Engineer: What is the target, and where does the binder sit?

Analyst: It is an HTH TetR-type domain-containing protein from the Terrabacteria group. The site is mostly helical, with both nonpolar and charged residues.

Engineer: The target sequence is: MDVDERRRTVSEAACRVLARDGLGALSVRNVAAEAGLPPSTVRYTFPTQASVRSHALELVFDATAARVDSVPRDLRGTAYAHAVLLELLPLDEERRIELDVYLGLGTAALTDAELRPFHDRVVDEMRQWCAQILRAVGVPDAAVPYETRRLHALVDGLAMHIVRVDPGGDASWAIDTLDRHVAGIARV

The starting minibinder, 66 residues with three helices, is: SFRGLTPLEARYMSDLLEMFLTGDASRERRRAFFRSFQENRAALGDEFIRDIYRILFELIPDGVPD

Computed backbone of the complex, before any changes:
């Protein structure tokens, strides 16, 4: 059994354990029994804790990026801005989990040099999305750097308030705040 | 609970677990997976989506236990 086939066998066994017995049953021992493999072989196949963390972080961020990329590029001006900004707010359970991961990454990167380049890339992509919004609403190029920092800070702050200050509450106040902000800076 | 997954949900679950658990995931593979996931999101059940994100979140700190 080559390395790729062993990896698929272990992954499929993990899927069967999850489907049959739930997340609490996911363990090296249970996956090994399900796969018909020694536990040491399964442990060797699974990534390290550090590698698992890195993979999970990258997967969560790529899910966010895919939602932003799904916004139609032919939307115009403030409609485009509104659609992208809504994908960045924690308005449902999956976006709330993504935010929790984003906030946790920011804290961890302060003391973990291996996370810092990844955190910097995430911040840069967030700011690139903000700049894209600003250009869509007609902000002049000379003002884009300043308005990007302002918009990024506003989105982060509103997202944090939705989950930390008013959990389970209606988020229309945050959406209204973003809409008024964009309307105040839009040139078209 | 993952019982009763549609064939599409089962395919996404298997692909995600392979990328995550084995570490075999280029950036291109991850972005293509989530593009397809997003394109088909209306066909995916809300409980399935919640369970996928719960798995990712729970594994970030501790990985897979012995």
């Amino acid at each position: 059994m080559d390395v790729d086939e062993r990896r698929r066998t272990v992954s499929e066994a993990a899927c069967r354990v999850l489907a049959r017995d739930g997340l609490g049953a996911l363990s090296v021992r249970n996956v090994a029994a399900e796969a018909g493999l020694p536990p040491s072989t399964v442990r060797y196949t699974f990534p390290t804790q550090a590698s698992v963390r890195s993979h999970a972080l990258e997967l969560v961020f790529d899910a966010t990026a895919a939602r932003v990329d799904s916004v139609p590029r032919d939307l115009r001006g403030t409609a485009y801005a509104h659609a992208v900004l809504l994908e960045l707010l924690p308005l449902d359970e999956e976006r709330r989990i993504e935010l929790d991961v984003y906030l946790g990454l920011g804290t961890a990167a302060l003391t973990d040099a291996e996370l810092r380049p990844f955190h910097d890339r995430v911040v840069d992509e967030m700011r690139q999305w903000c700049a894209q919004i600003l250009r869509a609403v007609g902000v002049p190029d000379a003002a884009v750097p300043y308005e990007t920092r302002r918009l990024h800070a506003l989105v982060d702050g509103l997202a944090m308030h939705i989950v930390r200050v008013d959990p389970g509450g209606d988020a229309s106040w945050a959406i209204d705040t973003l809409d008024r902000h964009v309307a105040g800076i839009a040139r078209v | 609970s993952f019982r009763g997954l549609t064939p599409l949900e089962a395919r996404y679950m298997s692909d995600l677990l392979e990328m995550f658990l084995t570490g075999d995931a280029s950036r291109e593979r991850r972005r293509a997976f989530f593009r397809s996931f997003q394109e088909n999101r209306a066909a995916l059940g809300d409980e399935f989506i919640r369970d996928i994100y719960r798995i990712l979140f729970e594994l970030i700190p501790d990985g897979v236990p012995d």

Analyst: All structures and outcomes here are computed, with binding judged from modelled interfaces rather than measured.

Engineer: What does F20L do in binder helix 1?

Analyst: Predicted affinity rises sharply, making this variant the baseline. Leucine keeps phenylalanine's contacts with target Val52, Ala56 and Leu59, and adds packing and a backbone hydrogen bond to target His55. The smaller hydrophobic side chain probably lets the helices settle together.

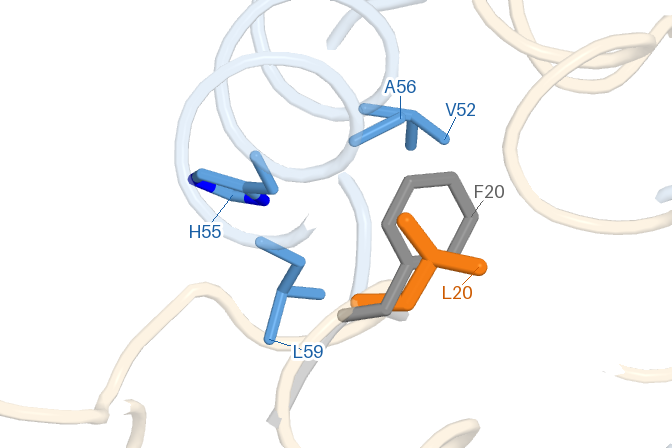
F20L, with the old side chain gray, the new one orange, and target Val52, His55, Ala56 and Leu59 blue. In every panel, a dashed line is a polar contact in that particular model; a bond that most other predictions lack is treated as absent in the text.

Engineer: And I49N/R54I, in helix 3?

Analyst: Computed binding holds level, so the baseline stays. Binder Ile49 rests against target Glu94, which asparagine only grazes. Binder position 54 remains peripheral, near target Leu23.

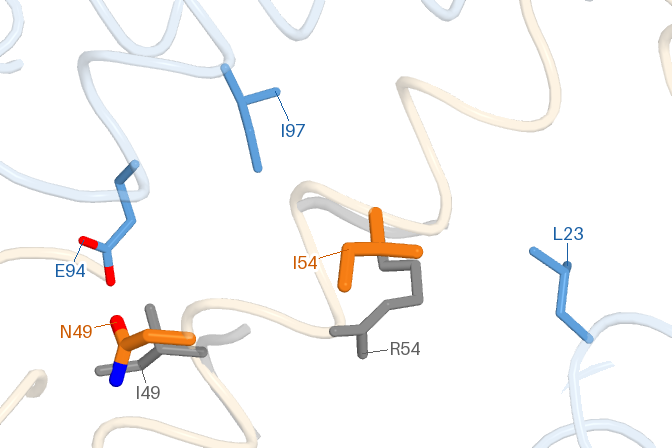
I49N/R54I with target Leu23, Glu94 and Ile97.

Engineer: What about D62Q, at the end of that helix?

Analyst: The prediction is essentially unchanged, and the edit is dropped. Either residue merely brushes target Gln49, so this charge seems to matter little.

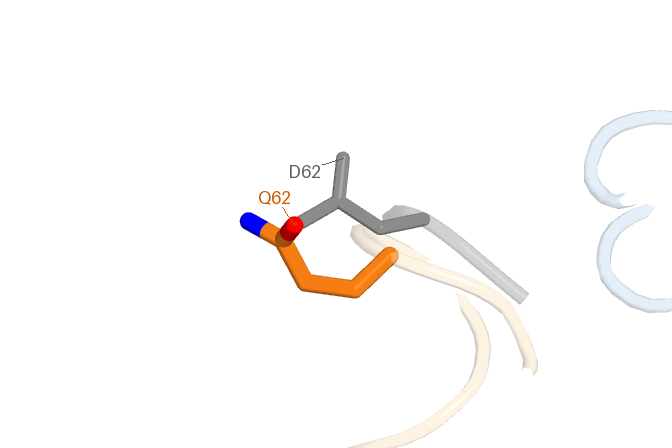
D62Q, with no target residue near enough to draw.

Engineer: How does Y53Q fare, in helix 3?

Analyst: It is predicted to destabilize the complex greatly. Binder Tyr53 lies against target Glu94, Ile97 and Glu98 and hydrogen-bonds to target Arg67 and Glu98. Glutamine keeps some packing but neither bond, probably because it lacks tyrosine's reach.

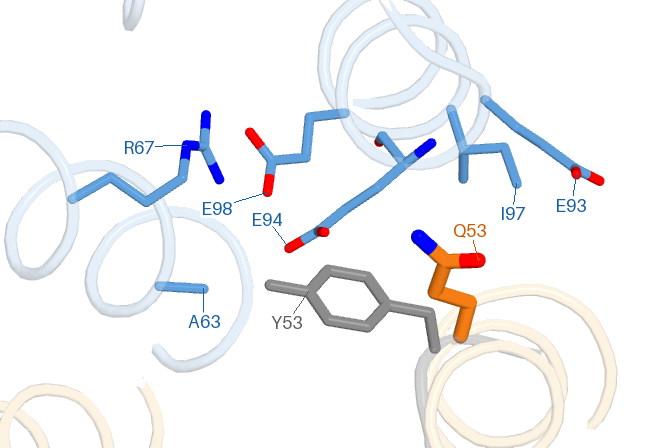
Y53Q with target Arg67, Glu94, Ile97 and Glu98.

Engineer: And V64D, in the binder's tail?

Analyst: Computed binding goes down. Valine nestles against target Leu26, Ser27 and Phe46, with a backbone hydrogen bond to target Gln49. Aspartate holds no lasting contact, plausibly because its charge prefers water to this largely nonpolar patch.

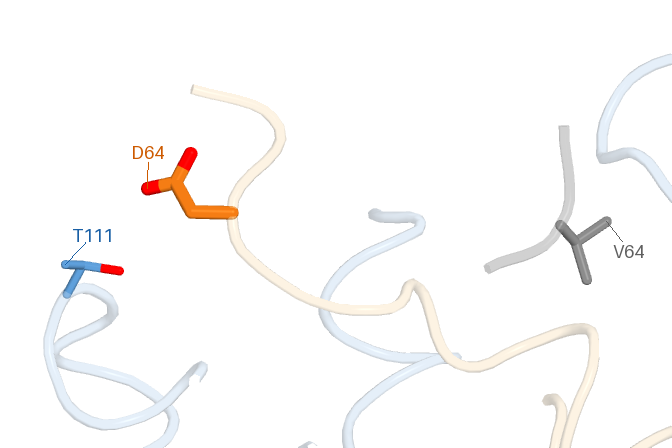
V64D with target Thr111, the old binder overlaid on the new pose.

Engineer: What happens with F34R, in helix 2?

Analyst: It comes out far behind in the prediction. Phenylalanine covers target Leu59, Asp62 and Ala63. Arginine trades the packing against target Leu59 for a hydrogen bond to its backbone, and binder Leu16 loses that leucine too. A polar bond apparently cannot replace the nonpolar cover.

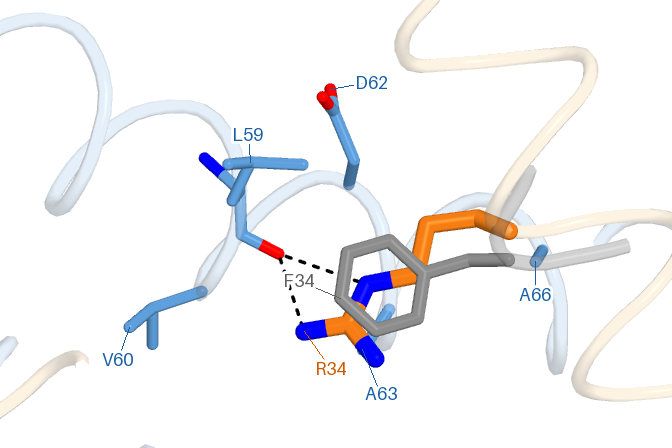
F34R with target Leu59, Asp62 and Ala63.

Engineer: What about I49L/R54E, in helix 3?

Analyst: Predicted affinity falls steeply. Binder position 49 loses its packing against target Glu94, and position 54 its faint contact with target Leu23. Hydrogen bonds from binder Leu20 and Gln38 also disappear. Since I49N/R54I is tolerated, added negative charge near an acidic surface may be responsible, but neither edit is isolated.

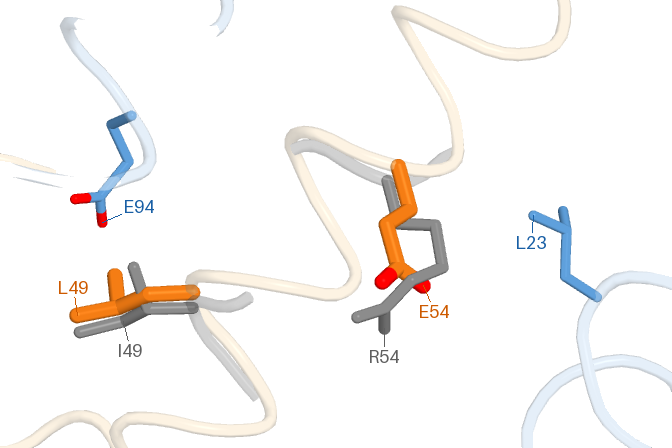
I49L/R54E with target Leu23 and Glu94.

Engineer: And L56Y, in the same helix?

Analyst: It is far inferior by the score. Leucine fits against target Ala56, Leu59 and Val60, whereas tyrosine finds no stable contact. The ring is probably too large for that space.

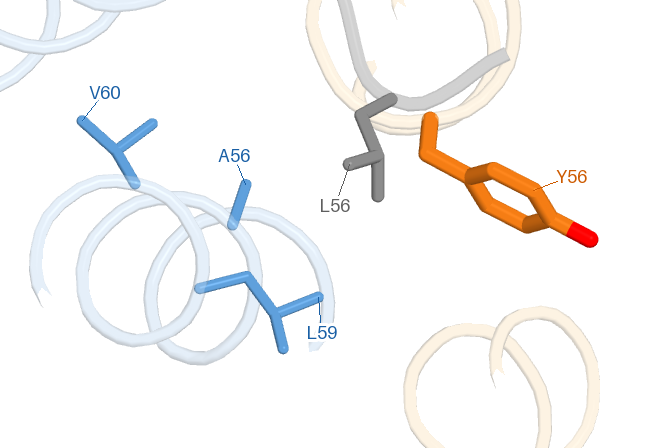
L56Y with target Ala56, Leu59 and Val60.

Engineer: What does E58H do, two residues along?

Analyst: It ties in the prediction and is not kept. Both side chains lean on target Leu23, a contact that seems not to need a charge.

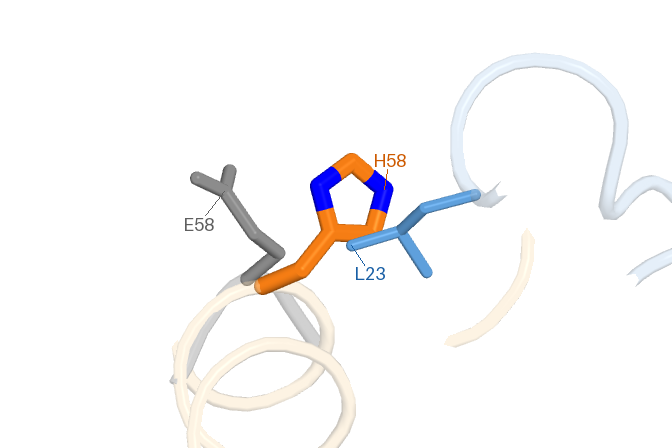
E58H with target Leu23.

Engineer: How about P61F, late in helix 3?

Analyst: It is predicted to stabilize the complex, and joins F20L in the baseline. Proline only skims target Arg53, while phenylalanine reaches target Val101 and Gly104. Glycine has no side chain, which likely leaves room for a ring to lie against the target helix.

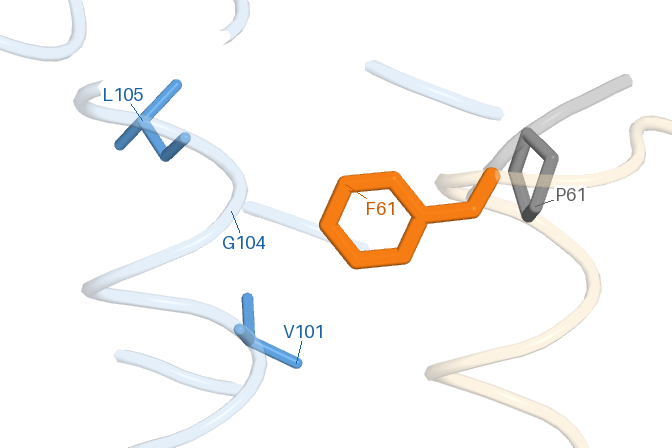
P61F with target Val101, Gly104 and Leu105.

Engineer: And P65D, in the tail?

Analyst: Predicted affinity stays about the same, so proline remains. Its packing against target Gly24 gives way to glancing contacts with target Gly24, Leu26, Ser27 and Val28, suggesting a tolerant edge of the site.

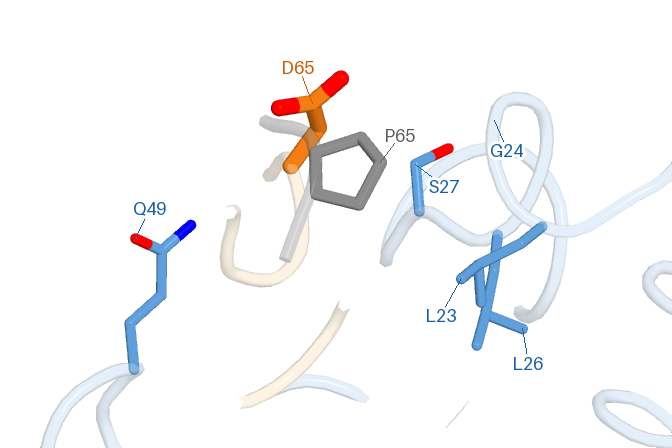
P65D with target Gly24, Leu26 and Ser27.

Engineer: What does L56V do in helix 3?

Analyst: Computed binding goes down sharply. Valine still meets target Ala56 and Val60 but no longer reaches target Leu59. Taken with the tyrosine variant, this suggests a space closely matched to leucine.

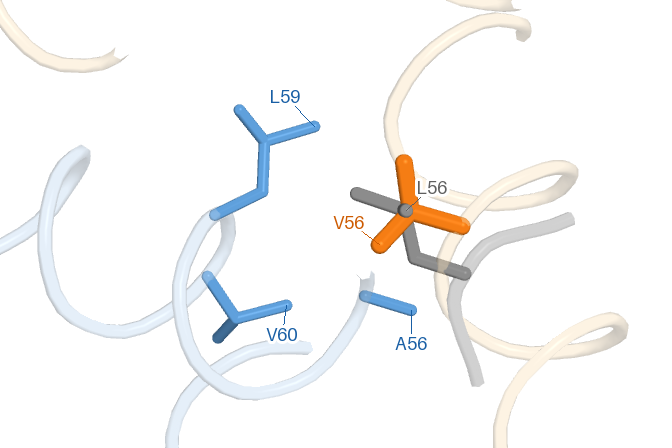
L56V with target Ala56, Leu59 and Val60.

Engineer: What about F37L/L59V, in helices 2 and 3?

Analyst: The pair comes out ahead in the prediction, and both edits enter the baseline. Binder Leu59 touches target Val52, while valine there also engages target Leu23 and Ala56, perhaps by seating more snugly. Binder position 37 has no persistent target contact before or after, but could affect the binder's own packing, so the credit cannot be divided.

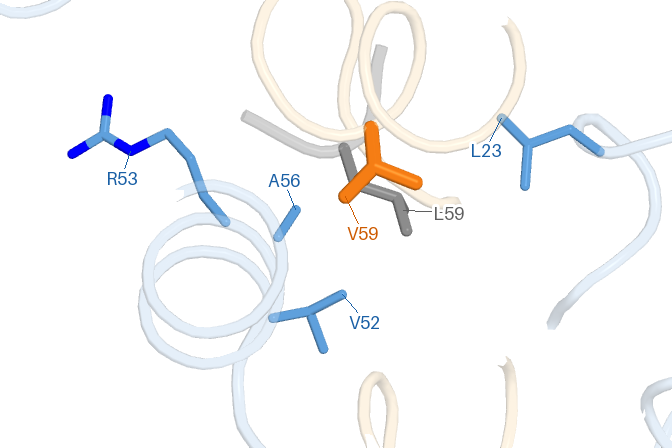
L59V with target Leu23, Val52 and Ala56.

Engineer: And F34D, in helix 2?

Analyst: Predicted affinity falls. Aspartate keeps the contact with target Ala63 but loses target Leu59, as does binder Leu16. With either charge disfavored here, the missing nonpolar ring is the likely common cause.

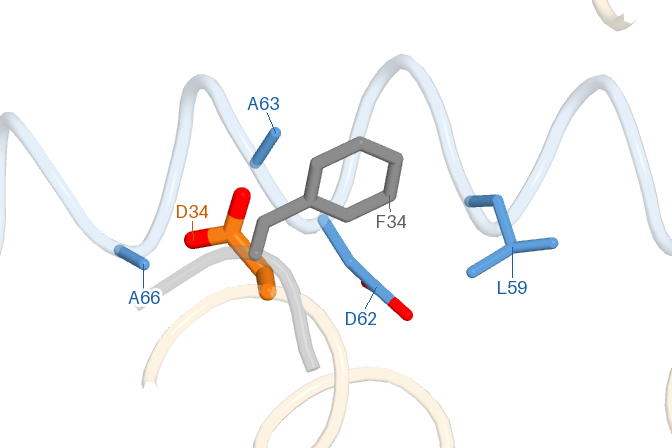
F34D with target Leu59, Asp62 and Ala63.

Engineer: How does V64I fare in the tail?

Analyst: It is equivalent by the score, and valine stays. In this baseline valine sits only loosely against the target. Isoleucine adds packing with target Phe46 and Val52 and a backbone hydrogen bond to target Gln49, so the contacts do not explain the tie.

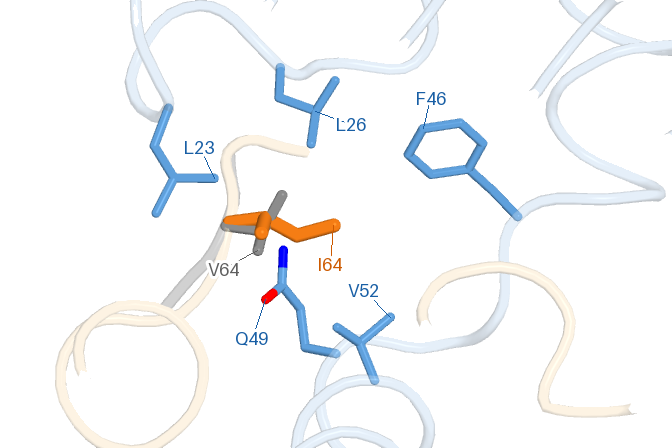
V64I with target Phe46, Gln49 and Val52.

Engineer: What happens with L21E, in helix 1?

Analyst: It is predicted to destabilize the complex. Leucine rests on target Phe46, and glutamate touches target Arg7 and Thr45 as well. Despite that wider reach, placing a charge against an aromatic ring probably costs more than it returns.

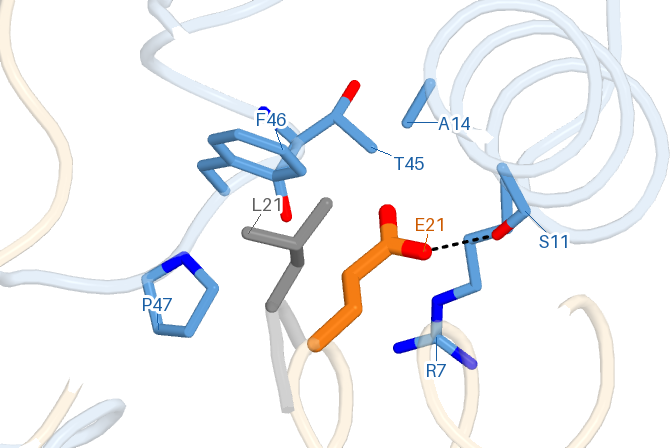
L21E with target Arg7, Thr45 and Phe46.

Engineer: And L20Q, next door?

Analyst: It comes out far behind in the prediction. Glutamine retains the backbone hydrogen bond to target His55 but loses leucine's packing against target Val52, His55, Ala56 and Leu59. That points to hydrophobic fit as this position's main contribution.

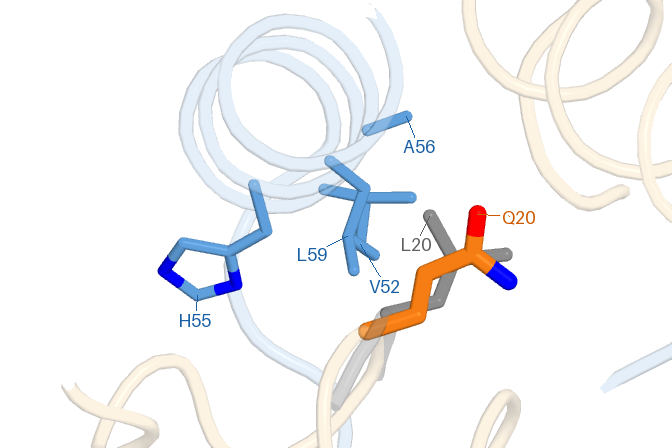
L20Q with target Val52, His55, Ala56 and Leu59.

Engineer: Which design is best overall?

Analyst: The variant carrying F20L/F37L/L59V/P61F, which is far superior to the start by the score and has a confidently predicted interface. Its sequence is: SFRGLTPLEARYMSDLLEMLLTGDASRERRRAFFRSLQENRAALGDEFIRDIYRILFEVIFDGVPD

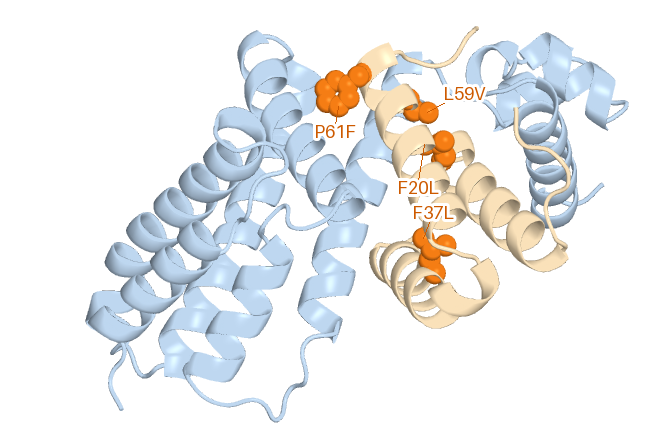
The final complex, with the target pale blue, the binder pale orange and side chains that differ from the start as orange spheres.

Engineer: So what does this target want from a binder?

Analyst: The predictions favor closely fitted nonpolar side chains along the target helix bearing Val52, Ala56, Leu59 and Ala63. On the binder, that means leucine at 20 and 56 and phenylalanine at 34, with Val59 and Leu37 favored as a pair. They also favor binder Leu21 against target Phe46, binder Phe61 over target Val101 and Gly104, and binder Tyr53 bridging target Arg67 and Glu98.

Binder positions 58, 62 and 65 tolerate the edits tried, and 64 accepts valine or isoleucine. The predictions argue against negative charge at binder 21 or 64, either charge at 34, glutamine at 20 or 53, and the I49L/R54E combination. Size matters too: they prefer leucine to an aromatic ring at both 20 and 56, and to the shorter valine at 56.